Interviewer: The target is conjugal transfer protein TraB from Streptomyces: MPLTGISQFPRDSLDELDESAREIAGLFIHIATAAAYADRETTGRPGQTDEATQRRVTALTRVAGTVGRALADLGEAVAHAGGLHQVARLPRSSERAKTERSLRTALDDRLDSARRHLHEAGRQLYADTERLTPPRTPRSAQAPSPVPVAPRPATPTATPRTH

The starting design is a 65-residue minibinder: DVIESLRKEKEKVKEASKTNSKKTSRKEIKKLIKKAKEASEKSKGNDKFQAIIIAIQLNILFLEL

Predicted structure:
């Protein structure tokens, strides 16, 4: 049964906040582990120390750091949710309502910040993917099937982007 | 192609989240995050990066529900 509170903050989301924190913590561990494995692979194969491998380790550690900042944001969101829970135990007053609004704003700000950090982590890794992929020689063989869109009914707005 | 399959599943789960209950959506996203992490472990180079990006995108979706 979900925890139902009298408080104005979304009590039902406390379990969801916990789940989100756990998933992001697991993501952080996964990426950090991948970085460590890539580093050990370099060390275990003398003569395989090239710039691409070092860039892969750097990319993964950087992305792990950004995900770690999202996790820290969720940790602060949990603290604010705990504050809302404590304040909800007090008698109603204008001071209590003011504190509840402040904590709710801080909670929402931390969730927004966590989302921004995850978006940044994805952009960081995408950019590193582009840098680690050798530039393709000019060949039409890499073009996505640029077939006529005749089988697509009534979709005139699909415009392929020039890369 | 494992990465393209993961992308298609992500889009299906994202679209389904518009009509499914929050509980169902969170369960399906968690399954797919695990699958993306497993694909990352089995992949090398750019495919590993793409699998991790998909896992990140799924965590964003999970946080948004």
């Amino acid at each position: 049964m979900p925890l139902t509170g009298i408080s104005q903050f979304p009590r039902d989301s406390l379990d969801e906040l916990d789940e989100s924190a756990r998933e992001i913590a697991g993501l952080f561990i996964h990426i950090a582990t991948a970085a460590a494995y890539a580093d050990r692979e370099t060390t275990g194969r003398p003569g395989q120390t090239d710039e691409a491998t070092q860039r892969r380790v750097t990319a993964l550690t950087r992305v792990a750091g950004t995900v770690g900042r999202a996790l820290a944001d969720l940790g602060e969101a949990v603290a604010h949710a705990g504050g809302l829970h404590q304040v909800a135990r007090l008698p109603r007053s204008s001071e209590r309502a003011k504190t509840e609004r402040s904590l709710r704003t801080a909670l929402d700000d931390r969730l927004d910040s966590a989302r921004r950090h995850l978006h940044e982590a994805g952009r960081q890794l995408y950019a590193d993917t582009e840098r680690l992929t050798p530039p393709r020689t000019p060949r039409s063989a890499q073009a996505p099937s640029p077939v006529p869109v005749a089988p697509r009914p009534a979709t005139p707005t699909a415009t392929p982007r020039t890369h | 192609d494992v990465i393209e399959s993961l992308r298609k599943e992500k889009e299906k789960v994202k679209e389904a989240s518009k009509t499914n209950s929050k509980k169902t959506s969170r369960k399906e996203i968690k399954k797919l995050i695990k699958k993306a992490k497993e694909a990352s472990e089995k992949s090398k180079g750019n495919d590993k990066f793409q699998a991790i990006i998909i896992a990140i995108q799924l965590n964003i979706l999970f946080l948004e529900l």

How does it sit?

Designer: Its second and third helices lie against a helical face of TraB. The third sets hydrophobic side chains among target residues such as Leu27, Leu118 and Leu125. The second runs along a polar edge, forming salt bridges to the target's Glu16 and Glu19 and a hydrogen bond to its His30. All structures and binding changes here are computed predictions, not measurements.

Interviewer: What happens with L65R? The binder's Leu65 sits in a loop at the chain's end, with no steady target contact.

Designer: The mutant is predicted to bind much more weakly than the start, and has no reliable placement on TraB. The contacts don't explain this. The starting design remains the current lead.

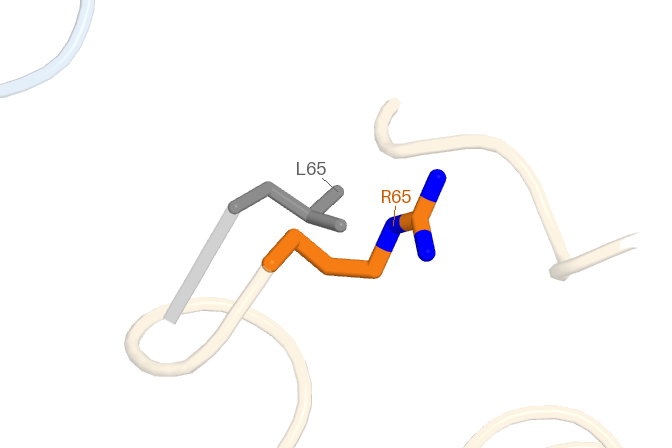
L65R, with no target residue near enough to draw; close-ups show old side chains gray, new ones orange and target residues blue. Dashes in these pictures mark polar contacts in a single prediction; some don't hold up in repeat predictions, and the text doesn't count them.

Interviewer: And K30R+L63R? The binder's Lys30 forms a salt bridge with the target's Glu19 and touches Glu23, while Leu63 nestles against the target's Leu74, Ala114 and Arg115.

Designer: Predicted binding is far weaker, with no dependable pose. Arginine at 63 would put a charge in a largely hydrophobic spot beside another positive charge, but the two edits can't be judged separately.

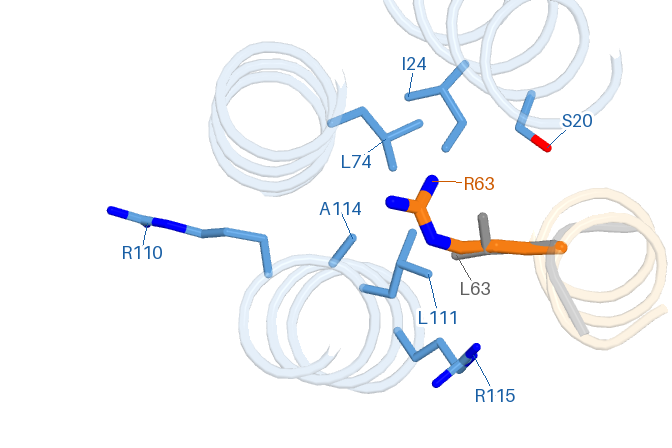
L63R laid onto the earlier pose, near the target's Leu74, Leu111, Ala114 and Arg115.

Interviewer: In the third helix, Phe62 lies across the target's Glu19, Ser20 and Glu23. What does F62W do?

Designer: It is predicted to bind more weakly, and its placement is uncertain. Tryptophan is still aromatic, but its larger ring system may not fit where phenylalanine does.

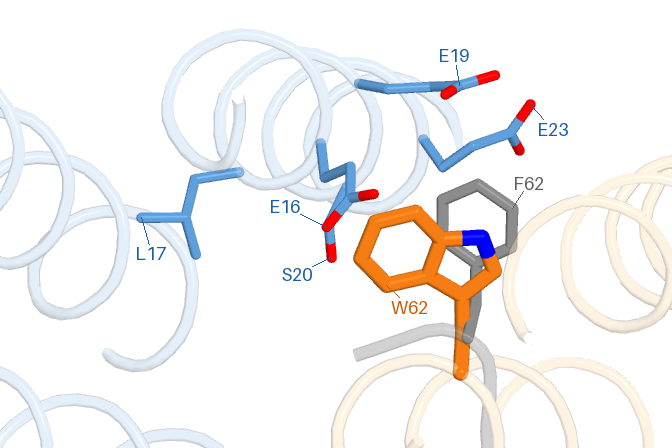
F62W with the target's Glu19, Ser20 and Glu23.

Interviewer: The binder's Asn59 rests against the target's Leu27. How does N59R fare?

Designer: This mutant is also expected to bind more weakly. The binder adopts a different pose, with Arg59 against the target's Gly122, Leu125 and Tyr126. The original arrangement probably cannot accommodate a long, charged side chain there.

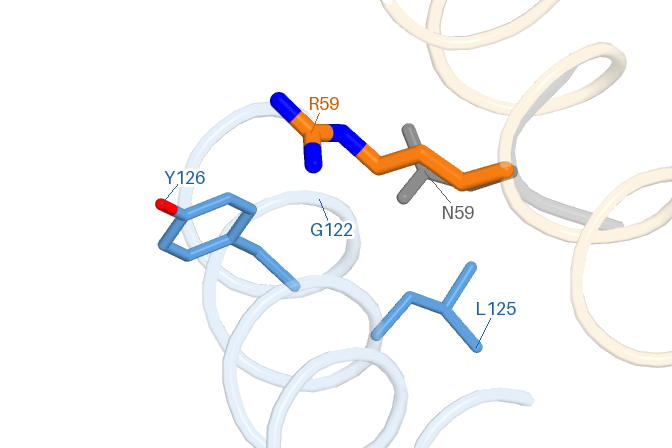
N59R, with the old binder laid onto the new pose, beside the target's Gly122, Leu125 and Tyr126.

Interviewer: What about S40A? Ser40, in the second helix, hydrogen-bonds to the target's His30.

Designer: It is predicted to bind far more weakly, and no convincing complex emerges. Alanine is serine without the hydroxyl, so that hydrogen bond likely helps anchor the helix.

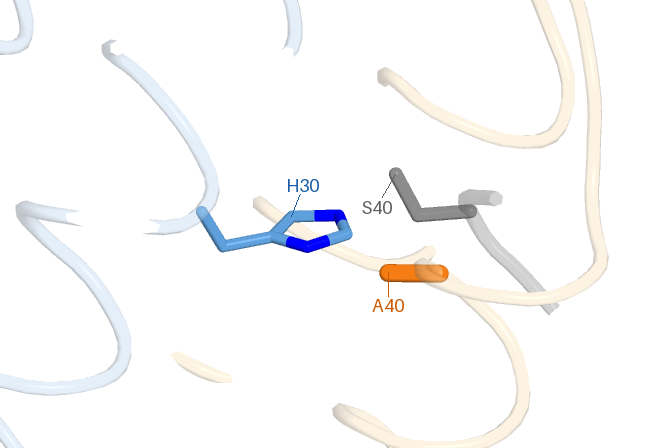
S40A beside the target's His30.

Interviewer: Ile56, in the third helix, meets the target's Leu27, Leu118, Ala121 and Gly122. What comes of I56T?

Designer: The mutant is predicted to bind more tightly and becomes the current lead. Thr56 keeps only the Leu27 contact, so the contacts don't account for the gain. Threonine does retain isoleucine's branching near the backbone, and its smaller size may let the helix settle differently.

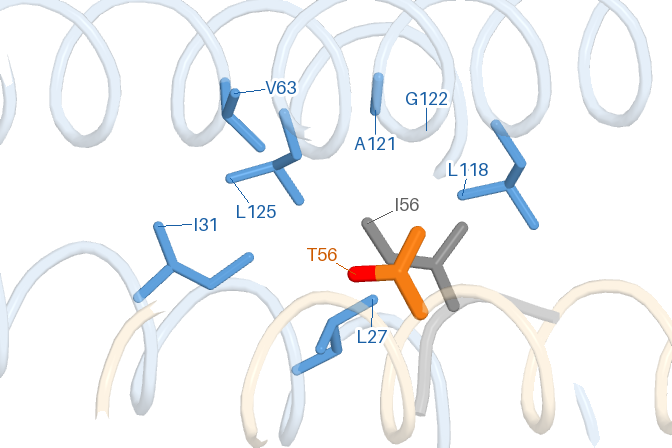
I56T among the target's Leu27, Leu118, Ala121 and Gly122.

Interviewer: And T56S, changing the threonine that now touches the target's Leu27?

Designer: Modelled binding is much weaker than the current lead's. Ser56 touches the target's Leu125 instead. The binder's Ile52 loses the target's Ile31, and Lys30 no longer lies snugly against Glu19. Serine probably lacks the branched, nonpolar bulk that both threonine and isoleucine supply. Thr56 stays.

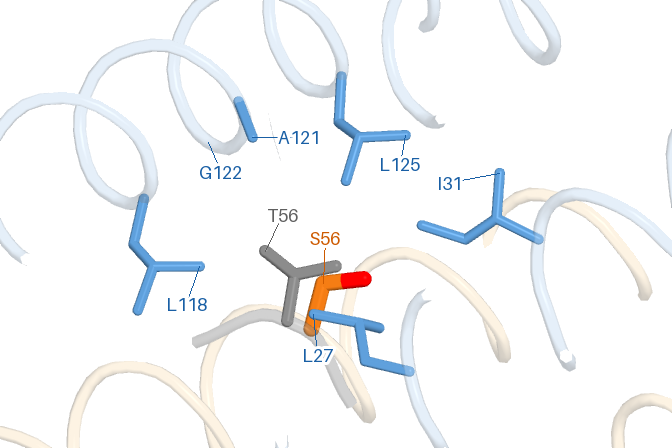
T56S with the target's Leu27, Ile31 and Leu125.

Interviewer: The binder's Lys30 lies along the target's Glu19 and Glu23, with a salt bridge to Glu19. What does K30I do?

Designer: It is predicted to bind much more weakly, without a trustworthy pose. Isoleucine cannot form that salt bridge, and is probably a poor neighbour for acidic side chains.

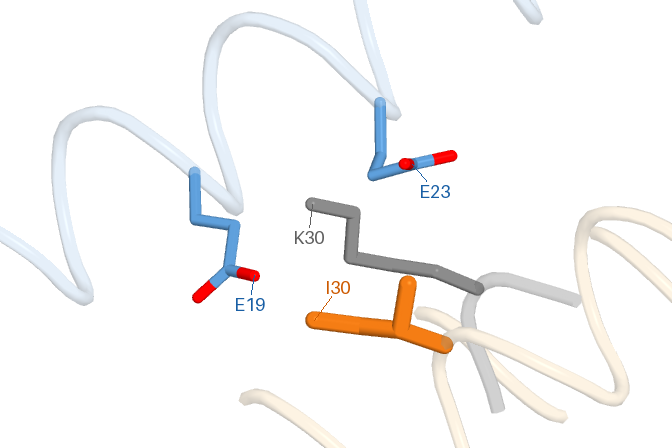
K30I facing the target's Glu19 and Glu23.

Interviewer: How about S40N+N59A? Ser40 touches and hydrogen-bonds to the target's His30, and Asn59 contacts its Leu27.

Designer: Expected binding falls sharply, and the binder finds no clear position. Asparagine may have the wrong reach for His30, and alanine may leave a gap by Leu27. Either or both could be responsible.

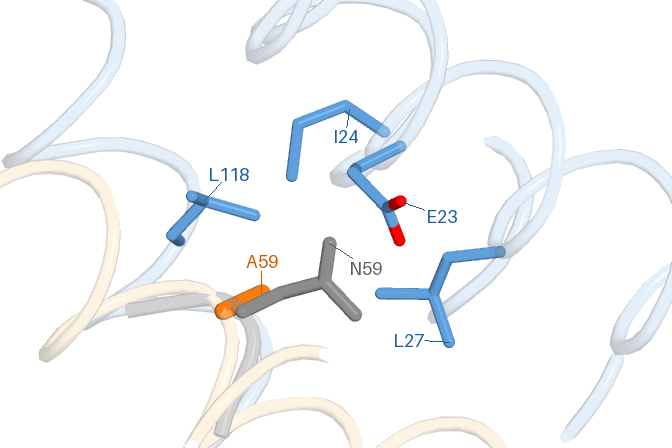
N59A near the target's Glu23, Ile24, Leu27 and Leu118.

Interviewer: Ile33, in the second helix, only grazes the target's Glu23. What happens with I33H?

Designer: The mutant is predicted to bind far more weakly, and its pose is unresolved. So faint a contact hardly explains that. Isoleucine may help hold the binder's own helices together in a way the more polar histidine cannot.

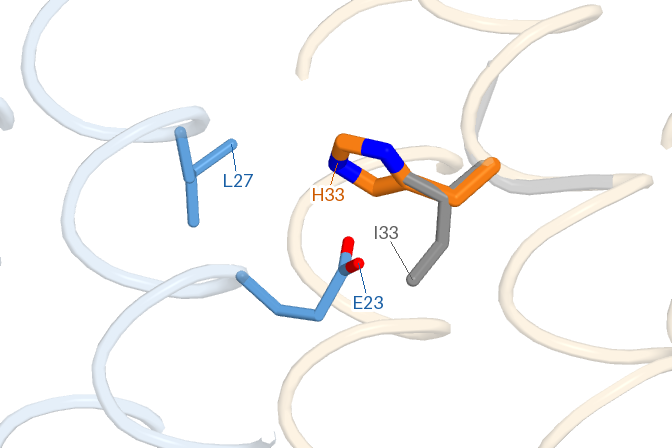
I33H laid onto the earlier pose, near the target's Glu23 and Leu27.

Interviewer: And K30Y, replacing the lysine that pairs with the target's Glu19 and touches Glu23?

Designer: Predicted binding is much weaker, again with no settled placement. Tyrosine can donate a hydrogen bond but, like isoleucine, has no positive charge. Together they suggest this acidic patch suits a flexible, charged side chain.

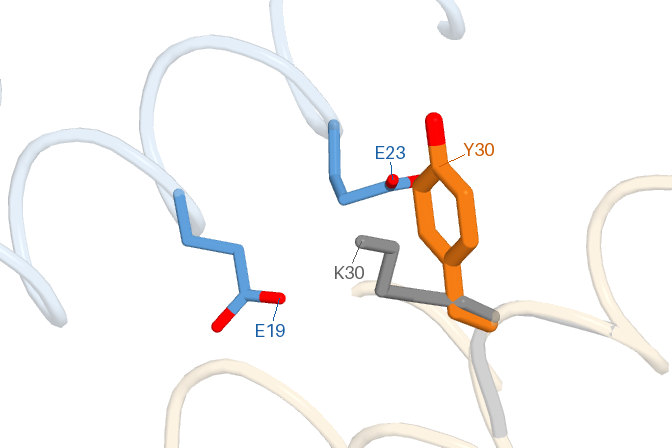
K30Y laid onto the earlier pose, facing the target's Glu19 and Glu23.

Interviewer: What does S40D+L63F do? Ser40 has its hydrogen bond to the target's His30, and Leu63 sits against the target's Ala114 and Arg115.

Designer: The pair is expected to bind far more weakly, and yields no credible pose. Aspartate changes both size and charge beside His30, while phenylalanine may crowd the space leucine fills. Neither can be singled out.

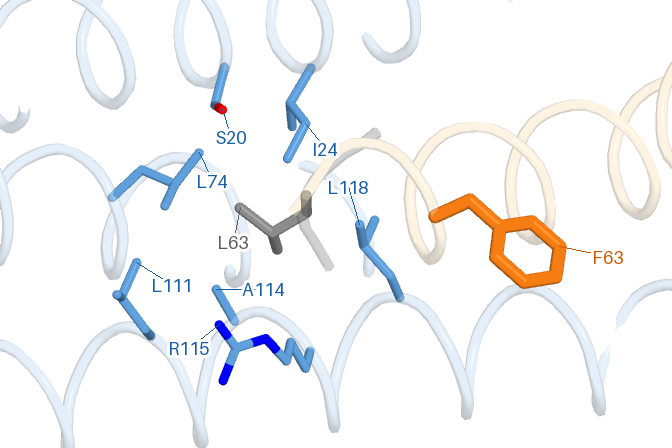
L63F laid onto the earlier pose, among the target's Leu74, Ala114, Arg115 and Leu118.

Interviewer: Phe62 still covers the target's Glu19, Ser20 and Glu23. How does F62I compare?

Designer: It is predicted to bind much more weakly. Ile62 just brushes Ser20. The binder's Ile52 gains a contact with the target's His30, but Lys22 loses its salt bridge to Glu16, and Arg26 loses both its salt bridge to Glu19 and its hydrogen bond to Ser20. Considering tryptophan too, a flat ring of phenylalanine's size seems to keep this polar edge aligned.

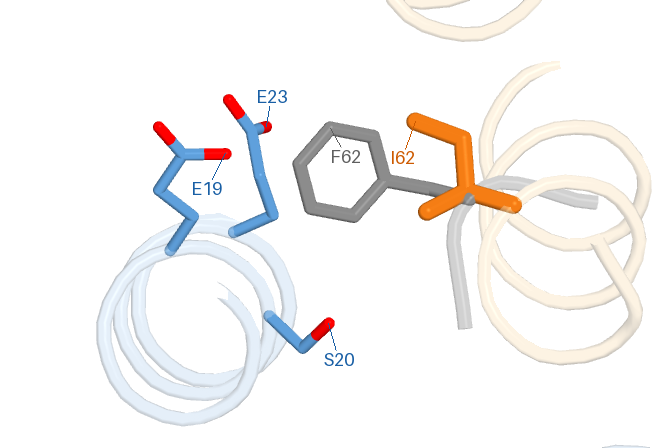
F62I with the target's Glu19, Ser20 and Glu23.

Interviewer: Phe49, early in the third helix, contacts the target's Arg56, Leu60 and Leu125. What about F49Y?

Designer: The mutant is predicted to bind more tightly, so the current lead now carries Tyr49 and Thr56. Tyrosine keeps those contacts and also reaches the target's Asp128, forming a hydrogen bond. The site probably suits a ring that stays against the leucines while offering a hydroxyl to the polar rim.

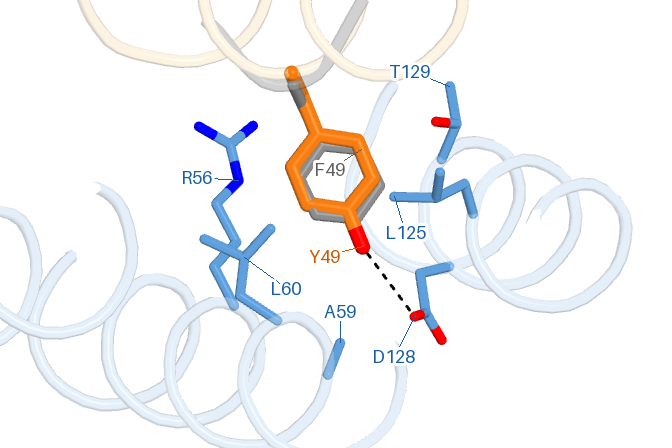
F49Y among the target's Arg56, Leu60, Leu125 and Asp128.

Interviewer: And S40H+T56I? Ser40 touches and hydrogen-bonds to the target's His30, while Thr56 now meets its Leu27 and Leu125.

Designer: Computed binding is far weaker, with no reliable arrangement. Histidine may be too bulky opposite His30, and every mutant replacing Ser40 has fared badly. Still, this pair doesn't separate that edit from the return of isoleucine.

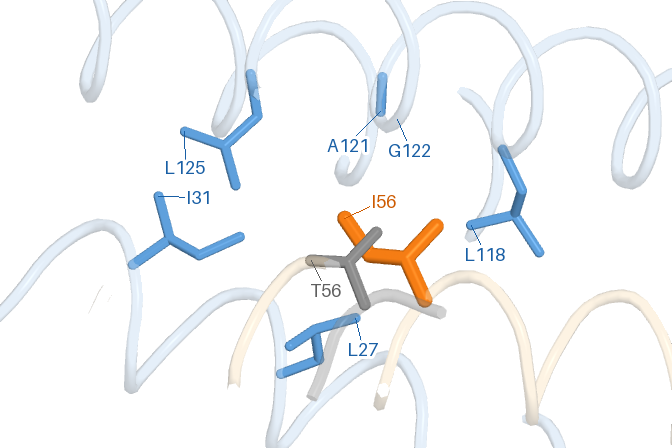
T56I with the target's Leu27, Leu118, Ala121 and Leu125.

Interviewer: What comes of N46K+T56I? Asn46, in the third helix, skims the target's Arg56, Thr129 and Thr133, and Thr56 contacts its Leu27 and Leu125.

Designer: This mutant is predicted to bind much more tightly and becomes the current lead. Lys46 has no lasting target contact, while Ile56 again meets Leu27, Leu118, Ala121 and Gly122. The binder's Glu64 gains a contact with the target's Arg115. Meanwhile Tyr49 loses contact with Asp128, Gln57 loses a hydrogen bond to the target's Tyr126, and Ser40 sits less snugly against His30 but keeps its hydrogen bond.

Fuller hydrophobic packing may help, yet threonine beat isoleucine earlier, so the preference at 56 seems to depend on the surrounding sequence. Neither edit can take the credit alone.

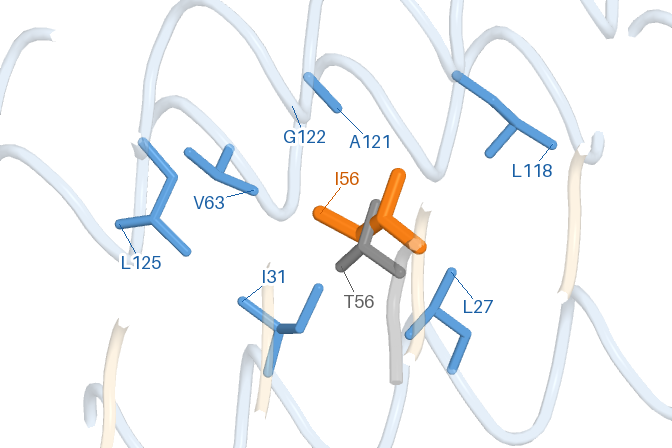
T56I among the target's Leu27, Leu118, Ala121 and Gly122.

Interviewer: Asn59 still rests against the target's Leu27. What does N59Y do?

Designer: It is predicted to bind far more weakly, and cannot be placed with confidence. As with arginine, the likely difficulty is a large side chain in limited space. Asn59 stays.

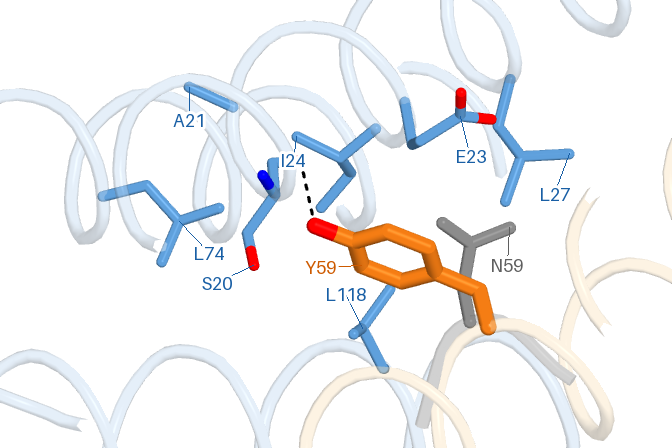
N59Y near the target's Glu23, Ile24, Leu27 and Leu118.

Interviewer: Which design comes out best overall?

Designer: The one carrying N46K+F49Y, with position 56 back at isoleucine. It has a confidently modelled interface and is predicted to bind much more tightly than the start. Its sequence is: DVIESLRKEKEKVKEASKTNSKKTSRKEIKKLIKKAKEASEKSKGKDKYQAIIIAIQLNILFLEL

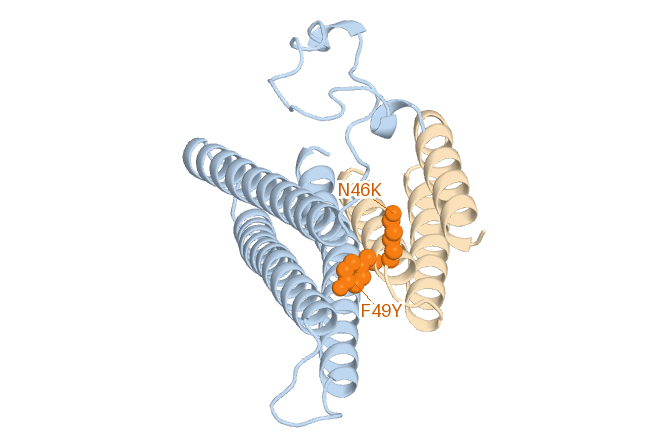
The whole final complex, with TraB pale blue, the binder pale orange and side chains that differ from the start as orange spheres.

Interviewer: So what does this target want from a binder?

Designer: The predictions favor a hydrophobic third helix, with Ile52, Ile53, Ile56, Ile60 and Leu63 covering the target's surface around Leu27, Leu118 and Leu125. Position 56 suits a branched side chain, isoleucine or threonine depending on context. They favor tyrosine at 49, compact asparagine at 59 and phenylalanine at 62. Lys46 is supported only in combination with Ile56.

Along the second helix, they favor positive charges at 22, 26 and 30 facing the target's Glu16 and Glu19, and serine at 40 to hydrogen-bond with its His30. They argue against removing that hydroxyl or Lys30's charge, shrinking 56 to serine, putting large residues at 59 or reshaping the ring at 62. Even the binder's Ile33 and Leu65, with little or no target contact, look risky to replace.